The starting design was an antibody Fv set against the bacterial sulfur carrier protein ThiS.

Target sequence: MEIRLNGKVREVADGTTVRRLLDELGLHPLRVAVQRNLDIIKRDRYEAVVLQPGDTIEILTFMAGG

Starting Fv: VH: QVQLVESGGGVVQPGRSLRLSCASSGFTFSISAMHWVRQPPGKGLEWVAFIFDLLDEKYYSDSVKGRFTISRDNSKNTVYLQMNSLRAEDTALYYCARMELTKDFEIDKIYWGQGTLVTVSS VL: EIVLTQSPSSLSASVQDRVTITCRASQVIDNWLAWFQQKPGKAPKLLIYASNKLGSGVPSRFRGSGSGTDFTLTISSLQPEDFATYYCQQLENNSLTFGGGTKVDIK

Numbering runs sequentially along each chain, with H: and L: marking the antibody's heavy and light chains; residues without a prefix belong to the target. All structures and outcomes here were predicted computationally, and none was tested experimentally.

The Fv sat over the target's last strand and C-terminal tail. H:A33, H:F50, H:F52, H:M99 and H:L101 gathered around F62. CDR-H3 ran along the strand, with H:T102 hydrogen bonding backbone to backbone with T61, H:K103 forming a salt bridge with E58, and H:F105 resting on L27, I59 and T61. H:E57 paired with R43, while CDR-L3 made backbone hydrogen bonds to H28 and R31. This design was the first reference, the standard a variant had to beat to replace it.

## Variant 1

H:L54F/H:K103L came out far behind in the prediction. In the reference, H:L54 only grazed A33, whereas H:K103 lay against N6 and L60 and paired with E58. Leucine cannot keep that salt bridge, a plausible cost, but the variant could not be placed reliably and the phenylalanine may also have contributed.

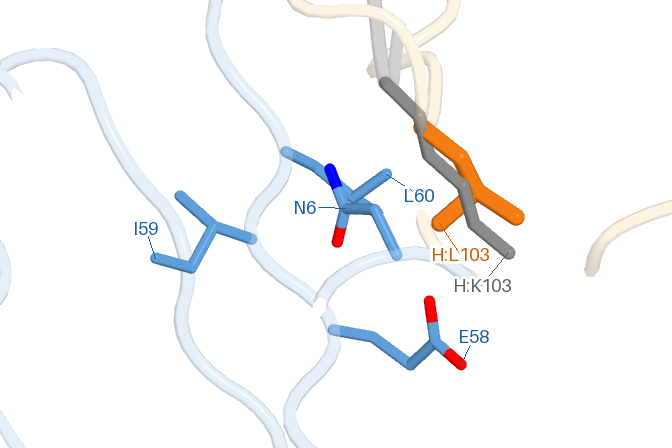
H:K103L near N6, E58, I59 and L60, with the old side chain gray, the new one orange and target residues blue. Each close-up shows one of several predicted models, with close polar atoms joined by dashes; some don't hold up in repeat predictions, and the text doesn't count them.

## Variant 2

H:K103S/L:N93S fell behind the reference, with no dependable binding geometry. Serine lacks both the charge lysine offered E58 and the long aliphatic stem it laid on L60. L:N93 had bonded to R31 through its backbone, which serine could in principle still do.

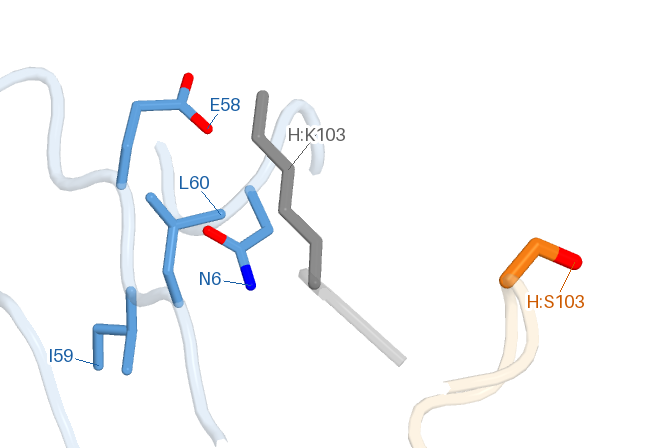
H:K103S, with the variant laid onto the earlier design's pose, near N6, E58, I59 and L60.

## Variant 3

The prediction put H:L54K/L:A34V behind. The original residues had only brushed A33 and M63, respectively, and the variant's placement was uncertain. A charge or a branched side chain may have been awkward there, but such faint contacts do not explain the result.

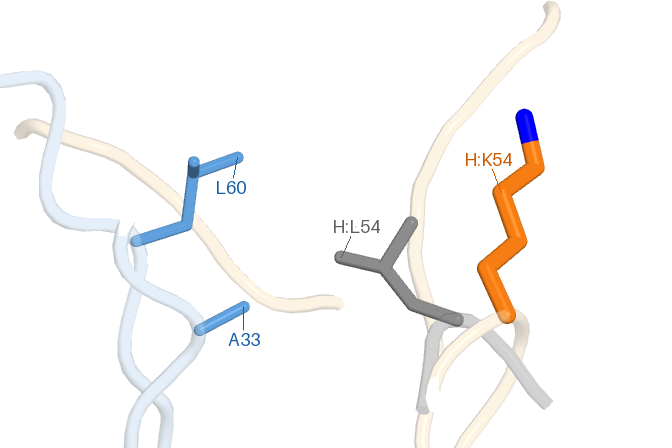
H:L54K beside A33 and L60.

## Variant 4

H:F52K/H:L54H/L:Y49L/L:A50Y also came out behind, and its position on the target was unresolved. H:F52 had covered V32, A33 and F62, while the other replaced residues barely reached A33 or the tail. Putting lysine against that nonpolar patch was the obvious suspect, though it was not tested alone.

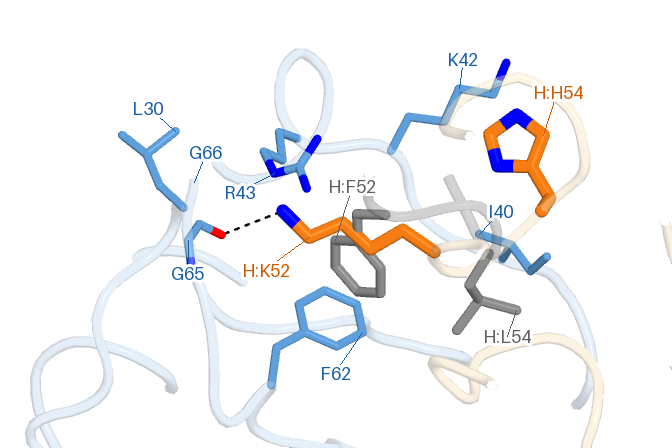
H:F52K and H:L54H with L30, I40, K42, R43, F62, G65 and G66.

## Variant 5

L:L91Q/L:N93Y trailed the reference. Both original residues had made backbone hydrogen bonds to R31, and L:L91 also leaned on M63. Glutamine may have been too polar a partner for methionine, but no trustworthy pose emerged to show it.

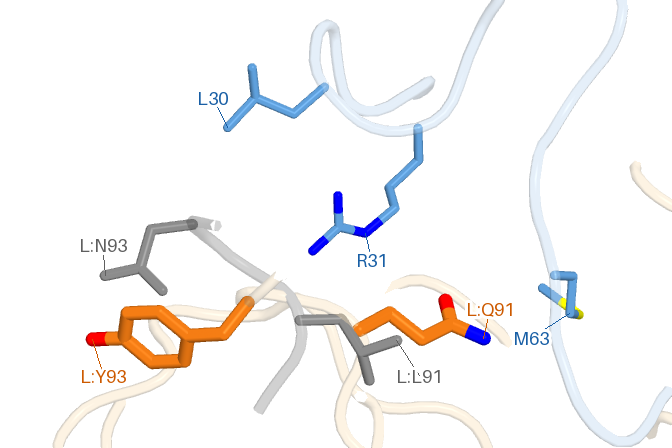
L:L91Q and L:N93Y near L30, R31 and M63.

## Variant 6

With H:L54F/L:N93L, the design landed far behind and could not be docked with confidence. H:L54 had made little contact, and the bond from L:N93 to R31 used its backbone. Asparagine may help shape its loop, or phenylalanine may have crowded CDR-H2; the contacts could not decide.

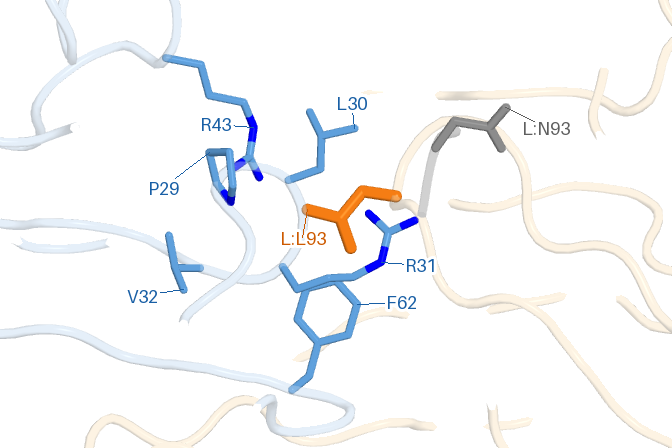
L:N93L, with the variant laid onto the earlier design's pose, among P29, L30, R31, V32, R43 and F62.

## Variant 7

H:L55Q/L:W32Y came out behind in the prediction. H:L55 had rested against R43, and the broad ring of L:W32 had spanned L27, H28 and G65. Both replacements offered less nonpolar surface, a possible cause, although the new arrangement was too uncertain to read.

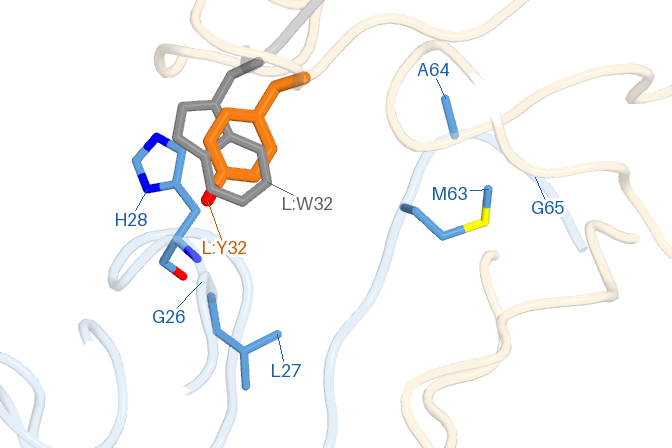
L:W32Y near G26, L27, H28, M63, A64 and G65.

## Variant 8

H:E57W/H:F105L/L:K53Y/L:E92N dropped far behind, without a credible pose. It removed the acid that paired with R43 and the ring that lay on L27, I59 and T61. It also altered L:K53, next to G66, and L:E92, whose backbone bonded to H28. The lost acid and ring seemed the likeliest costs, but could not be separated from the rest.

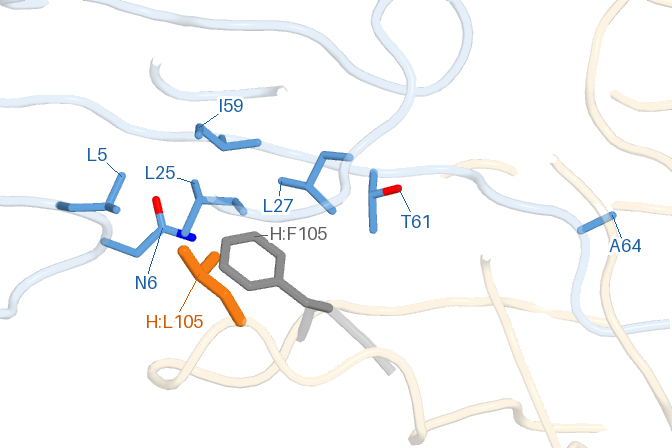
H:F105L with L5, N6, L25, L27, I59, T61 and A64.

## Variant 9

Though conservative, H:L101I/L:K53R finished behind. H:L101 had fitted against L60 and F62, and L:K53 against G66. Isoleucine branches closer to the backbone and arginine has a wider head, so shape may have mattered, but the variant's contacts could not be established.

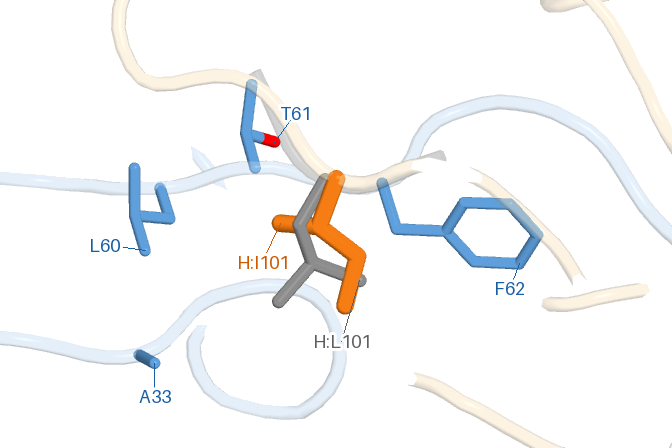
H:L101I beside A33, L60, T61 and F62.

## Variant 10

H:F50V/H:L54F was behind in the prediction and had no well-defined pose. Valine probably could not reach F62 as the ring of H:F50 had. H:L54F, near A33, had now recurred in losing variants with different partners, which cast suspicion on it without isolating it.

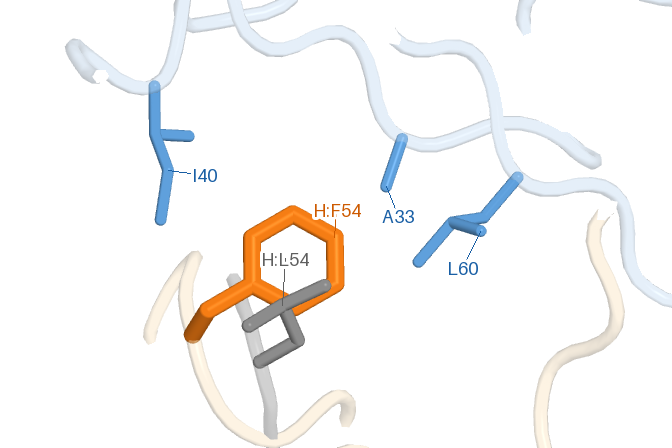
H:L54F near A33, I40 and L60.

## Variant 11

H:T102D/L:N93D came out behind, again with an unreliable placement. The original residues had bonded through their backbones to T61 and R31, so no side-chain bond was obviously lost. The added negative charges may have been unwelcome, but the contacts gave no clear explanation.

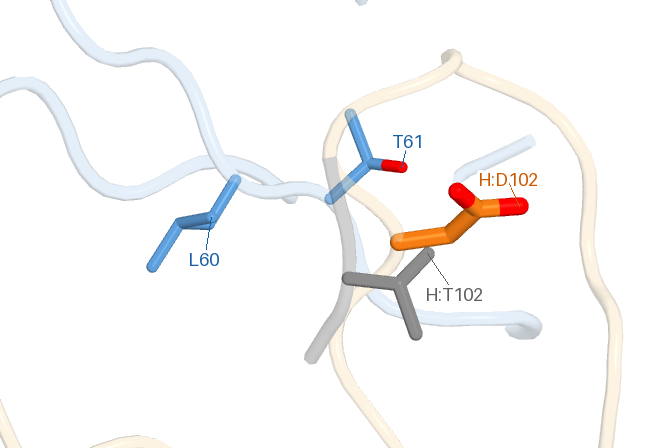
H:T102D alongside L60 and T61.

## Variant 12

H:I31D/L:N94E came out ahead in the prediction and became the reference. L:N94 had only skimmed L30 and R31, whereas the longer glutamate settled against L30, and elsewhere H:F105 gained contact with L25. Neither isoleucine nor aspartate at H:31 touched the target consistently. The extra packing may have helped, although the credit belonged to the pair.

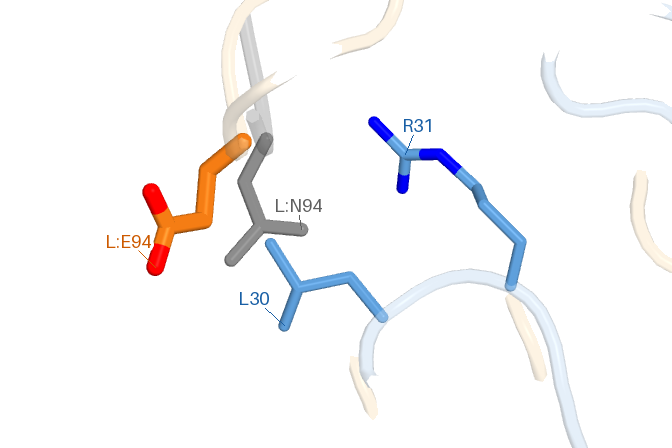
L:N94E beside L30 and R31.

## Variant 13

H:F52Y/H:I110W fell behind the new reference. H:F52 had lain on A33 and F62; tyrosine kept F62, touched V32 and hydrogen bonded to the backbone of A33. Tryptophan at H:110 stayed as marginal to M63 as isoleucine had been. These contacts did not account for the loss, and the added hydrogen bond did not prevent it.

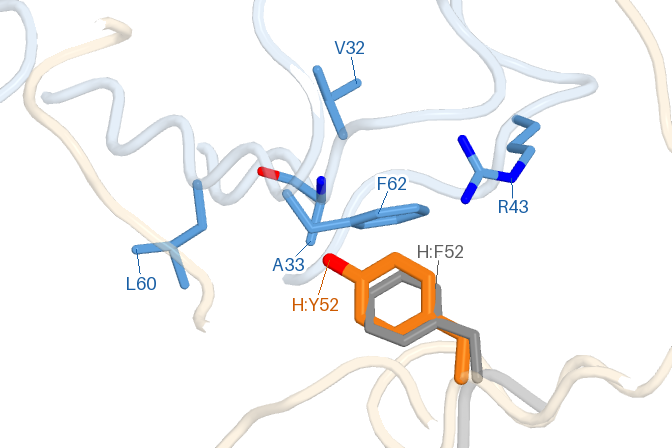
H:F52Y with V32, A33, R43, L60 and F62.

## Variant 14

The prediction left H:F52K/H:E57D far behind, with no convincing pose. Lysine again displaced the ring from A33 and F62, while aspartate shortened the acid that reached R43. Since the acid's charge survived, the lysine looked the likelier cause.

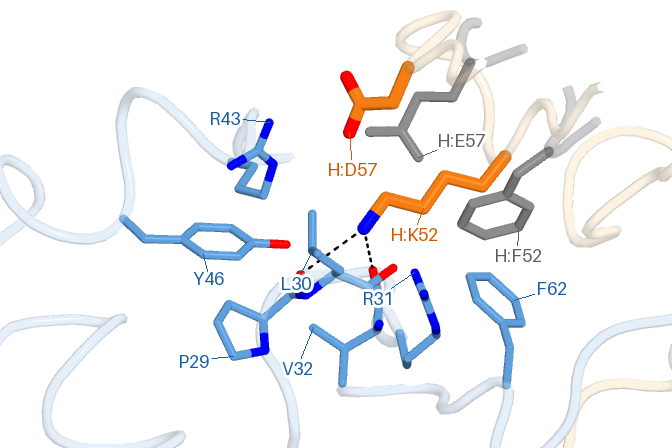
H:F52K and H:E57D with P29, L30, R31, V32, R43, Y46 and F62.

## Variant 15

H:A33V/H:M99N moved ahead and was carried forward as the reference. Both positions kept their contact with F62, and the asparagine added a hydrogen bond to the backbone of A64. H:H35 now met G65 and G66 and bonded to the G66 backbone, while H:L55 lost R43 and H:F105 lost L25.

A tail ending in glycines offers mostly backbone, so polar partners suit it. Exchanging methionine for the shorter asparagine may have let the tail settle between the variable domains, though valine's share was unknown.

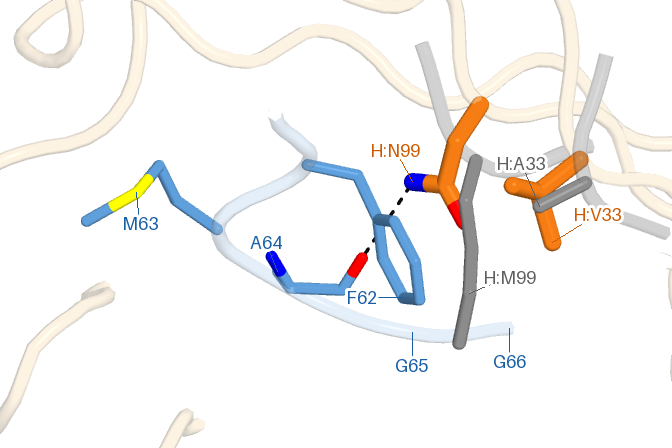
H:M99N and H:A33V with F62, M63, A64, G65 and G66.

## Variant 16

H:E57D/L:A34S came out about level, so the reference stayed. Aspartate kept the salt bridge to R43 but lost glutamate's packing against it, and serine, like alanine, only brushed the tail. H:N99 gained a bond to the G65 backbone, H:F52 reached R31 and H:F105 regained L25. Meanwhile H:H35 lost its bond to G66, H:V37 left G66 and H:L54 left I40. The shorter acid's tolerability here pointed further toward H:F52K as the problem in variant 14, albeit on a different background.

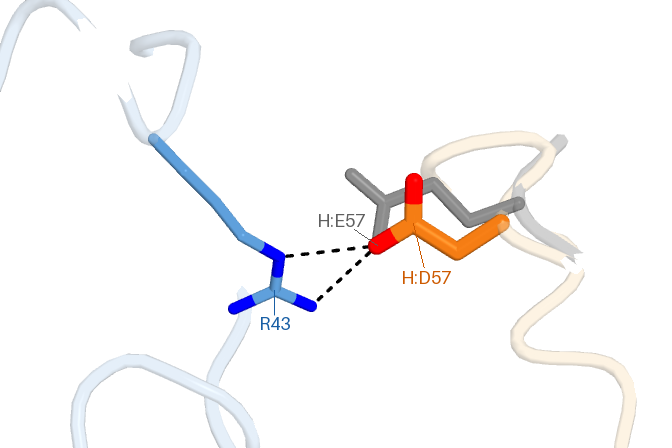
H:E57D facing R43.

## Variant 17

H:Y59F/H:T102Q/H:F105H/H:D108F ended up behind. Histidine at H:105 made no lasting contact where phenylalanine had covered L27, I59 and T61. Phenylalanine at H:108 lay on F62, M63 and A64 but gave up aspartate's hydrogen bonds to the M63 and A64 backbone. Glutamine at H:102 kept the backbone pairing with T61, and H:59 lost only a faint touch on L30 and R43.

Nearby, H:L101 left T61 and H:K103 lost its backbone bond to N6. Losing both a hydrophobic anchor and a polar grip on the tail was the most plausible reading.

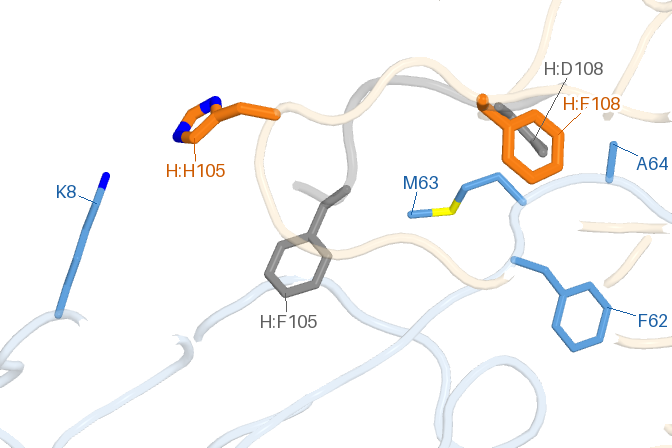
H:F105H and H:D108F, with the old binder laid onto the new pose, near K8, F62, M63 and A64.

## Variant 18

H:T102L/L:L91M/L:E92Y/L:L96F came out ahead in the prediction and took over as the reference. Methionine at L:91 kept leucine's contacts with R31, F62 and A64, adding M63 and a backbone bond to H28. L:L96 had scarcely reached R31 and G65, but phenylalanine pressed against both and against F62. Tyrosine at L:92 lost glutamate's side-chain bond to H28 while keeping the backbone one, and leucine at H:102 still paired with T61.

H:F105 recovered L25, whereas H:V37 lost G66, H:I110 lost A64 and L:Q89 lost its bond to G65. Fuller nonpolar packing around F62 and the tail probably outweighed those losses, though no replacement was isolated.

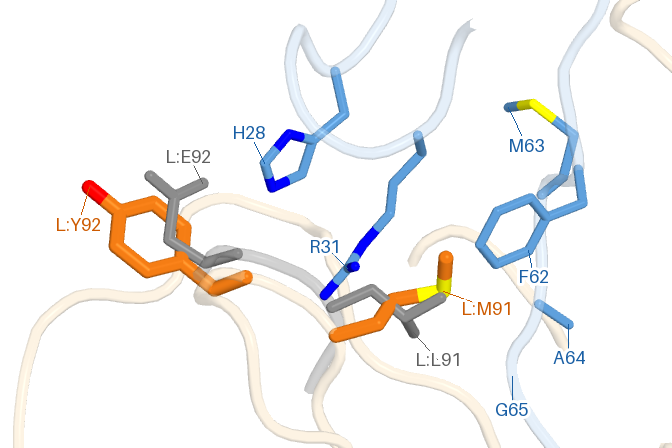
L:L91M and L:E92Y with H28, R31, F62, M63, A64 and G65.

## The resulting design

Variant 18 was the best overall, far ahead of the start in the prediction and with a confidently modelled interface. It carried H:I31D/H:A33V/H:M99N/H:T102L and L:L91M/L:E92Y/L:N94E/L:L96F.

Final Fv: VH: QVQLVESGGGVVQPGRSLRLSCASSGFTFSDSVMHWVRQPPGKGLEWVAFIFDLLDEKYYSDSVKGRFTISRDNSKNTVYLQMNSLRAEDTALYYCARNELLKDFEIDKIYWGQGTLVTVSS VL: EIVLTQSPSSLSASVQDRVTITCRASQVIDNWLAWFQQKPGKAPKLLIYASNKLGSGVPSRFRGSGSGTDFTLTISSLQPEDFATYYCQQMYNESFTFGGGTKVDIK

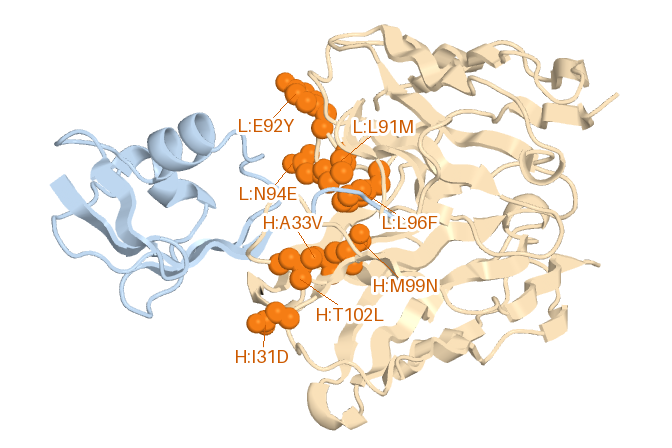
The whole final complex, with the target pale blue, the binder pale orange and side chains that differ from the start as orange spheres.

## What ThiS wanted from a binder

The predictions favored a largely nonpolar enclosure for F62, with aromatic rings at H:50, H:52 and L:96 and aliphatic side chains at H:33, H:101 and L:91. They favored polar partners for the tail's backbone, namely H:N99, H:D108, H:H35 and L:Q89. Around that core, the best design kept H:F105 on L25, L27, I59 and T61, L:W32 on L27 and H28, lysine at H:103 for E58, and an acid at H:57 for R43.

Backbone bonds from H:102 to T61 and from CDR-L3 to H28 and R31 completed the interface. These survived some changes of side chain, although every variant that replaced L:N93 fell behind.

The predictions argued against lysine at H:52, aromatic or charged replacements of H:L54, giving up the ring of H:F105, and removing either salt bridge. Because replacements always came in groups, each preference remains an inference about predicted binding.